A nanobody against a Bacteroidales winged helix-turn-helix protein

The target is a winged helix-turn-helix domain-containing protein from Bacteroidales: MMDREVIGLNAGLVWNALNNSEEKLTLKGLKKVTKLKDKELYAAIGWLSREDKISIEEVEGGDLLIGLI

The binder starts as this nanobody (VHH): QVQLVESGGALVQPGGSLRLSCAASGFTGDNSRERWYRQAPGKEREWVAGISHGSGRKSYEDSVEGRFTISRDDARNTVYLQMNSLKPEDTAVYYCTKTIYPPKPFSGDEYWGQGTQVTVSS

Computed backbone of the complex, before any changes:
């Protein structure tokens, strides 16, 4: 079950993965590093976006490129 | 007790350079990201640059890229912003911030300094 506590914990996982990466990560790269499922990853990204902690760019192939701001 | 103290702001002529410092105290661990923001009178605060402690990755707002360089001295627990080719549009109060995402609480902790004034005028 994905609730507010789980989403917040997953946001922390995503933030730390980005913080430890030498480059921005695609959603595919974030899934690999965090081992989060799609629903968990998207919710965490939404959380971080609401906190104004990330940039989101579209890249070739339709993937998203995520970085810390 | 966590504190950030900015210094180095001054009045300079267009084309000049300044180096801002942000000294941090009361922090532990290496999972932080430091950023510089600025706020000109009557404008919203805007992000300028950031550096990740873990990876060392740097990022810049488009208008300052190539002119400003963020760096960190881990031994002094201090982050710098080297500002070259300064323009009147860079006039603002500059703030440093530090973000940490511990396992709890749910959101990250964000800490701010009180700011240092940079004025670019002939």
């Amino acid at each position: 079950m994905m609730d507010r506590e789980v989403i917040g914990l997953n946001a922390g996982l995503v933030w730390n993965a980005l913080n430890n990466s030498e480059e921005k990560l695609t959603l595919k790269g974030l899934k690999k590093v965090t081992k989060l499922k799609d629903k968990e990853l998207y919710a965490a990204i939404g959380w971080l976006s609401r906190e104004d902690k990330i940039s989101i760019e579209e890249v070739e192939g339709g993937d998203l490129l995520i970085g810390l701001i | 007790q966590v504190q950030l103290v900015e210094s180095g702001g001054a009045l300079v002529q267009p084309g000049g350079s300044l180096r801002l410092s942000c000294a941090a105290s009361g922090f532990t661990g290496d999972n932080s990201r430091e950023r510089w923001y600025r706020q000109a009178p009557g404008k919203e605060r805007e992000w300028v640059a950031g550096i990740s402690h873990g990876s060392g990755r740097k990022s810049y707002e488009d208008s300052v890229e190539g002119r400003f360089t963020i760096s960190r001295d881990d031994a002094r627990n201090t982050v710098y912003l080297q500002m070259n080719s300064l323009k009147p549009e860079d006039t603002a109060v500059y703030y440093c911030t530090k973000t940490i995402y511990p396992p709890k609480p749910f959101s990250g902790d964000e800490y701010w300094g009180q700011g240092t004034q940079v004025t670019v005028s002939s």

The site combines a helical face around target Trp15, a loop following target Asn19, and the target's C-terminal Leu68 and Ile69. The binder's CDR3 loop covers the helical face, CDR2 meets the target loop, and CDR1 reaches the C-terminus. Numbering is sequential along each chain, not an antibody scheme. All structures and outcomes here are computed predictions, not assay results. Each variant is built on and compared with the template, meaning the best design so far.

We begin with T99R+Y101W+E110I and its predicted consequence for complex formation: a large loss. In the template, binder Thr99 and Tyr101 rest against target Trp15, while binder Glu110 grazes target Lys53. The variant has no reliable modelled placement, so its contacts cannot tell us which mutation is responsible.

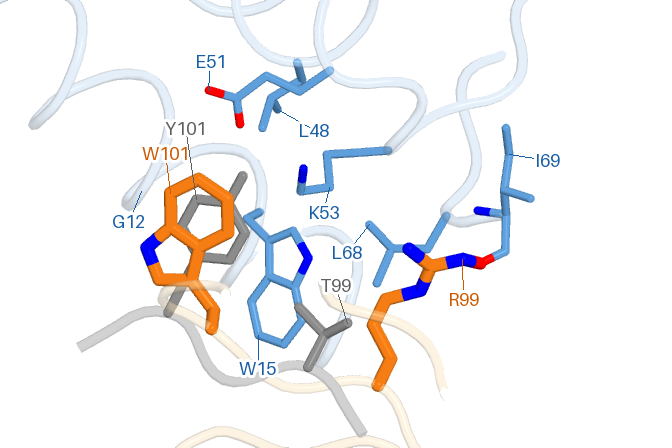
Y101W and T99R near target Trp15, Glu51 and Lys53, with old side chains gray, new ones orange and target residues blue. Here and below, any dashes link polar atoms that lie close in one sampled model; the description keeps to bonds found in a majority of the models.

With Y101D+G108M, the binder is predicted to bind much as before, so the template stays. Binder Asp101 hydrogen-bonds to target Asn16 but gives up the tyrosine's packing against target Gly12, Trp15 and Leu48. Binder Met108 newly reaches target Trp15 and Lys53, perhaps compensating for the missing ring.

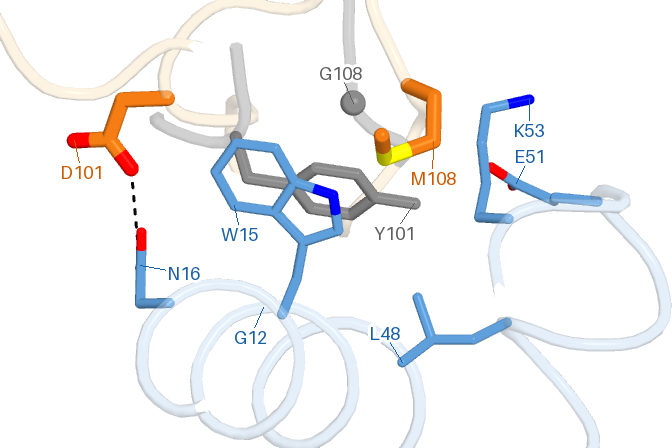
Y101D and G108M beside target Trp15, Asn16 and Lys53.

Consider R35T+S52D, which is expected to worsen binding greatly. In the template, binder Arg35 hydrogen-bonds to the backbone of target Ile69, and binder Ser52 to target Asn19. No dependable complex emerges for the variant. Threonine may be too short to replace arginine, or aspartate's charge may be unwelcome.

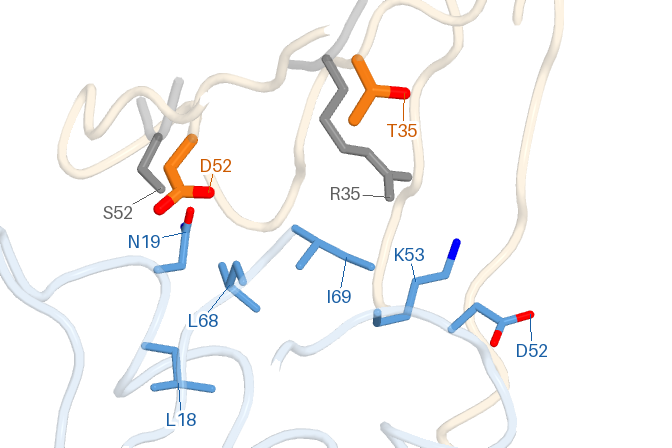
S52D and R35T near target Asn19 and Ile69.

For N31Q+P103L, the computed consequence is essentially no difference. Binder Gln31, like the asparagine, only skims the target. Binder Leu103 settles against target Leu13, where proline merely brushed target Leu9, but the added hydrophobic contact brings no evident net benefit. Neither mutation is kept.

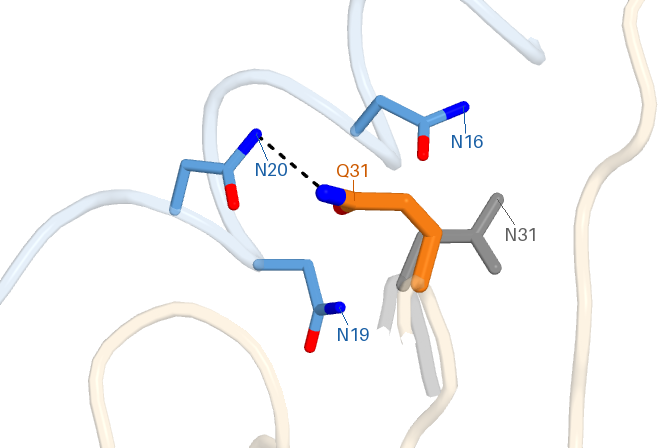
N31Q beside target Asn16, Asn19 and Asn20.

Carrying T99F+E110T, the binder is modelled to bind about as readily, and the template stands. Binder Phe99 keeps contact with target Trp15 and adds target Lys53, which binder position 110 still only grazes. Binder Tyr101, however, loses its hydrogen bonds to target Asn16 and Glu51, so gains and losses may cancel.

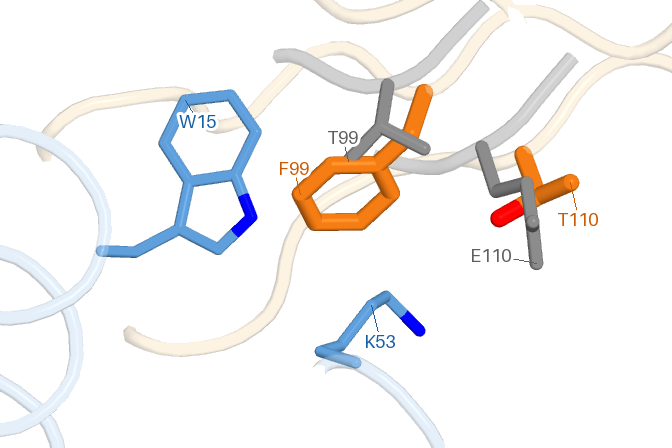
T99F and E110T near target Trp15 and Lys53.

Take G54R+P103V, which is predicted to improve binding. Binder Arg54 hydrogen-bonds to target Asn20, which glycine hardly reached, and the backbone of binder Asn31 gains a bond to target Asn19. Binder Val103 remains marginal against target Leu9, so arginine's long polar side chain is the likelier contributor, though it is not tested alone. This variant becomes the template.

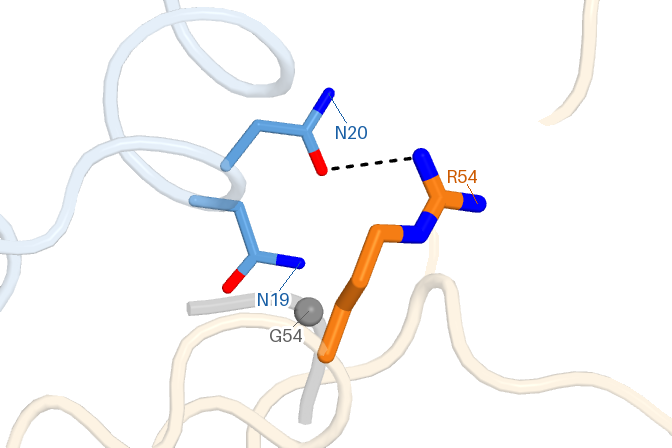
G54R beside target Asn19 and Asn20.

Next come R57F+Y101W and their predicted effect on complex formation: a large gain. Binder Phe57 lies along target Glu22, Glu23 and Lys24, where arginine reached only the glutamates. A ring may suit the hydrocarbon stems of these charged residues. Binder Trp101 adds packing with target Ala11 but forfeits the hydrogen bond to target Glu51. Both mutations carry forward.

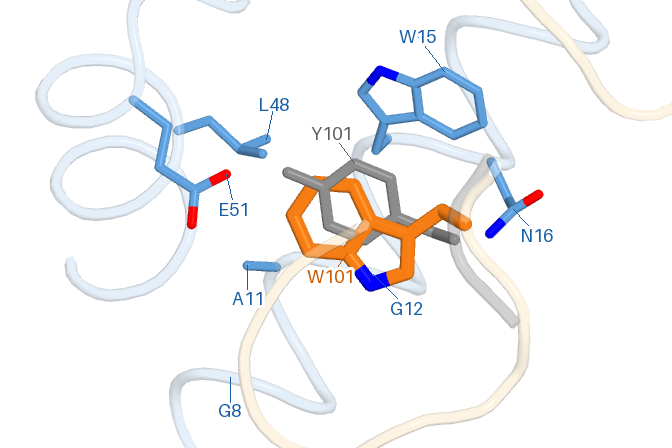
Y101W among target Ala11, Gly12, Trp15, Leu48 and Glu51.

With W101Y+F106G+S107R, the binder is expected to bind more readily. The restored binder Tyr101 hydrogen-bonds to target Trp47 and Glu51. Binder Arg107 also lies against that glutamate, a plausible charge match despite the nearby positive target Lys53. Binder Gly106 surrenders the phenylalanine's packing with target Arg4, Glu5 and Trp47, apparently an affordable loss. All three mutations enter the template.

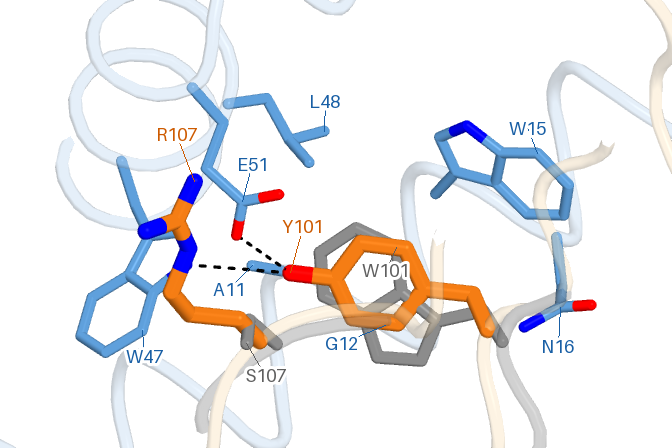
W101Y and S107R near target Trp15, Trp47 and Glu51.

Consider S52G+F57I, which sharply worsens predicted binding. Without a hydroxyl, binder Gly52 loses the hydrogen bond to target Asn19. Binder Ile57 covers only target Glu22, and binder Arg54 lets go of target Asn20. The damage appears to spread across CDR2, and the template is retained.

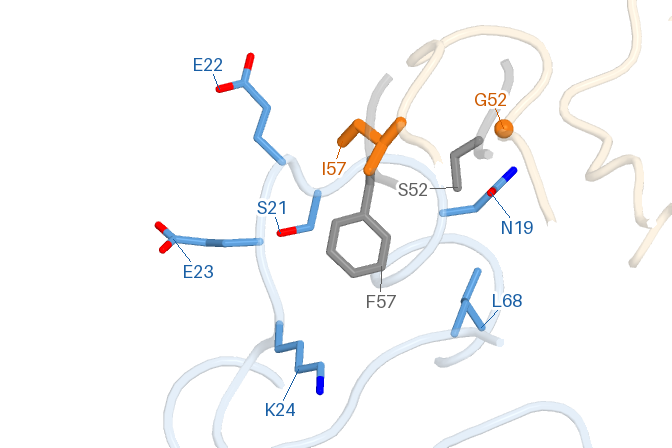
F57I and S52G beside target Asn19, Glu22, Glu23 and Lys24.

For S52H+K104L+P105V, the computed consequence is a large loss. In the template, binder Ser52 bonds to target Asn19, binder Lys104 is peripheral, and binder Pro105 rests on target Glu5 and Leu9. Histidine may be too bulky for the serine's place, but the variant's position is too uncertain to confirm this.

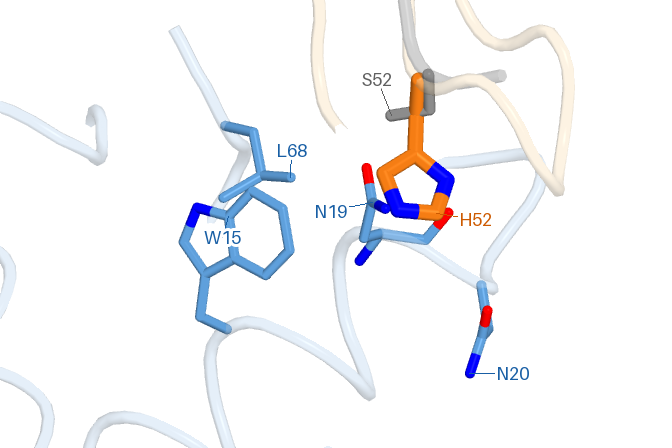
S52H overlaid on the template's pose, near target Trp15, Asn19 and Leu68.

Given R54L+S55L+P105W, the binder is predicted to bind far less readily, with no trustworthy bound arrangement. Leucine side chains cannot hydrogen-bond as binder Arg54 does with target Asn20, or as binder Ser55 does with the backbone of target Asn19 and Ser21. That could explain the drop, as could tryptophan's bulk at binder position 105.

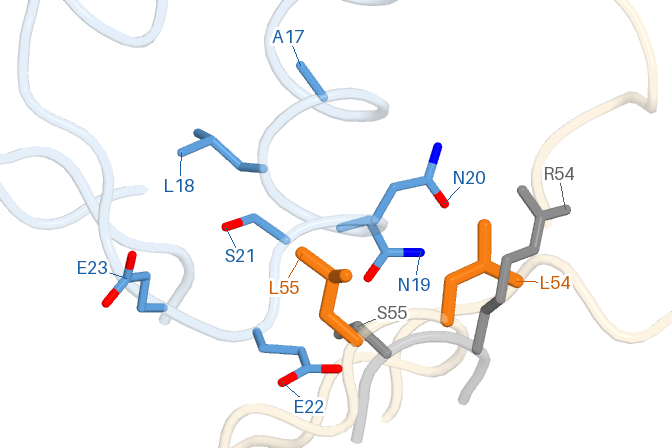
S55L and R54L overlaid on the template's pose, beside target Asn19, Asn20 and Ser21.

Now take F57R+Y101W, which is expected to worsen binding. Binder Arg57 gains a bond to the backbone of target Leu68 but leaves target Lys24. Binder Trp101 reaches target Ala11 and Lys53 but loses the hydrogen bonds to target Trp47 and Glu51. This hints that the earlier R57F+Y101W gain owed more to phenylalanine than to tryptophan.

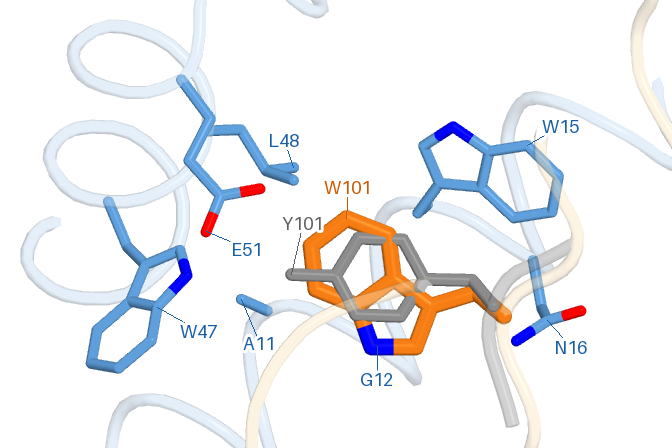
Y101W among target Ala11, Trp15, Trp47 and Glu51.

For R35W+S52L+R107M, the predicted effect on complex formation is a heavy loss. Hydrophobic side chains replace polar binder residues that met target Ile69, Asn19 and Glu51, respectively. Lost hydrogen bonds and crowding are plausible causes, but there is no reliable model in which to check them.

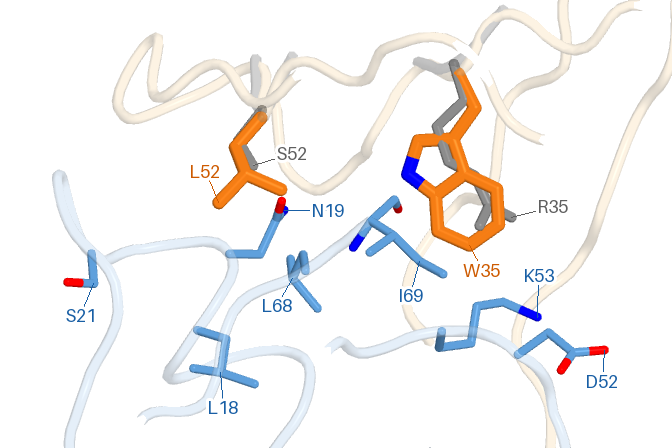
R35W and S52L overlaid on the template's pose, near target Asn19, Lys53 and Ile69.

With R54H+E110W, the binder is modelled to bind much less readily. The shorter binder His54 loses the hydrogen bond to target Asn20. Binder Trp110 leans on target Lys53 where glutamate formed a salt bridge, a pairing of opposite charges. The new packing apparently cannot make up for these polar losses.

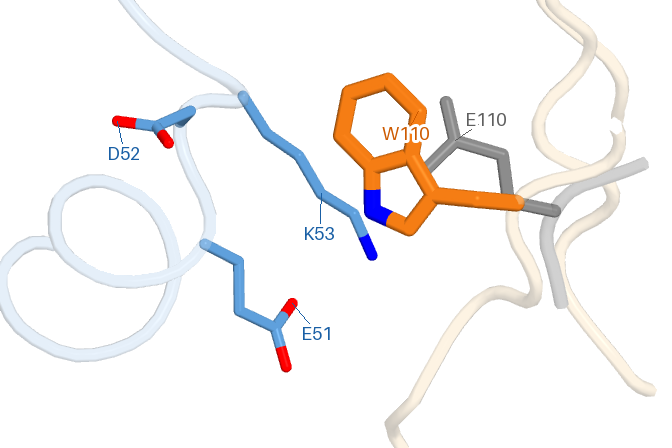
E110W beside target Glu51, Asp52 and Lys53.

Consider R54G+F57R, which greatly weakens predicted binding. Both binder positions return to their starting residues: Gly54 loses the bond to target Asn20, and Arg57 the packing with target Lys24. The result supports the value of binder Arg54 and Phe57 as a pair, without separating their shares.

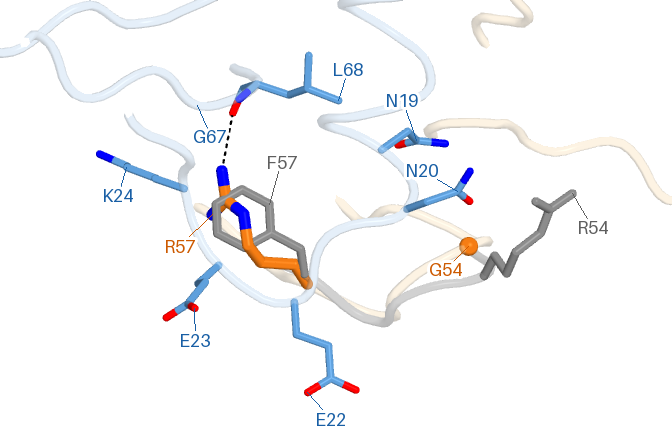
F57R and R54G near target Asn20, Glu22, Glu23 and Lys24.

For S32D+Y101L, the computed consequence is a loss. Binder Asp32 no longer makes the backbone hydrogen bond to target Asn19. Binder Leu101 only brushes target Trp15, lacking the tyrosine's broad packing and hydrogen bonds. Unlike in Y101D+G108M, no added methionine is present to offer compensation.

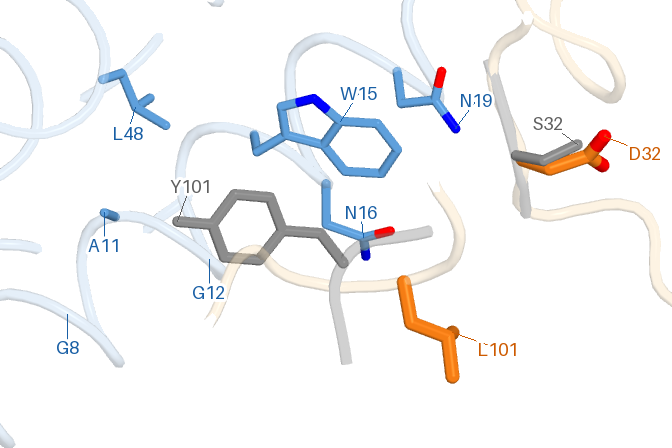
Y101L and S32D near target Trp15, Asn16, Asn19 and Leu48.

The best design overall carries G54R+R57F+P103V+F106G+S107R, has a confidently modelled interface, and is predicted to bind far better than the start: QVQLVESGGALVQPGGSLRLSCAASGFTGDNSRERWYRQAPGKEREWVAGISHRSGFKSYEDSVEGRFTISRDDARNTVYLQMNSLKPEDTAVYYCTKTIYPVKPGRGDEYWGQGTQVTVSS

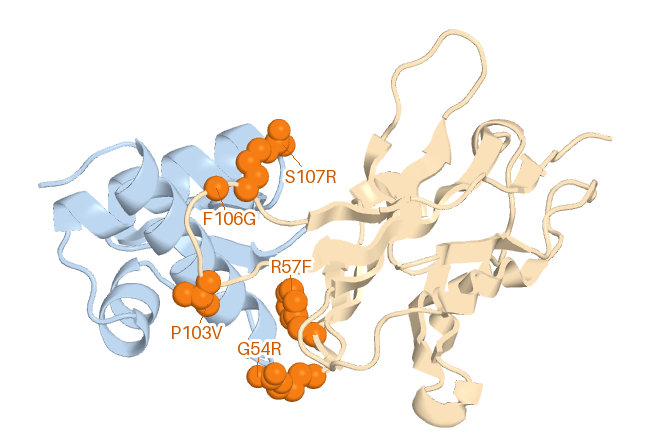
The final complex, with the target pale blue, the binder pale orange and side chains that differ from the start as orange spheres.

The predictions favor a CDR2 that fits closely along target residues Asn19 to Lys24. That means small hydrogen-bonding serines at binder positions 52 and 55, a long donor such as Arg54, and a flat ring such as Phe57. In CDR3 they favor binder Tyr101, which combines packing around target Trp15 with hydrogen bonds to target Trp47 and Glu51. Nearby, binder Arg107 and Glu110 offer opposite charges to target Glu51 and Lys53, while binder Arg33 and Arg35 hold the target's C-terminal backbone.

Because mutations always come in groups, these individual roles remain inferences. The most consistent warning is against replacing binder Ser52 or Arg54, since every variant that does so is predicted to bind far worse. Extra hydrophobic contact at binder position 99, 103 or 108 brings no clear net gain in the combinations tried. Overall, the predictions favor adding packing where the surrounding hydrogen bonds and charge pairs survive, and avoiding bulk that displaces them.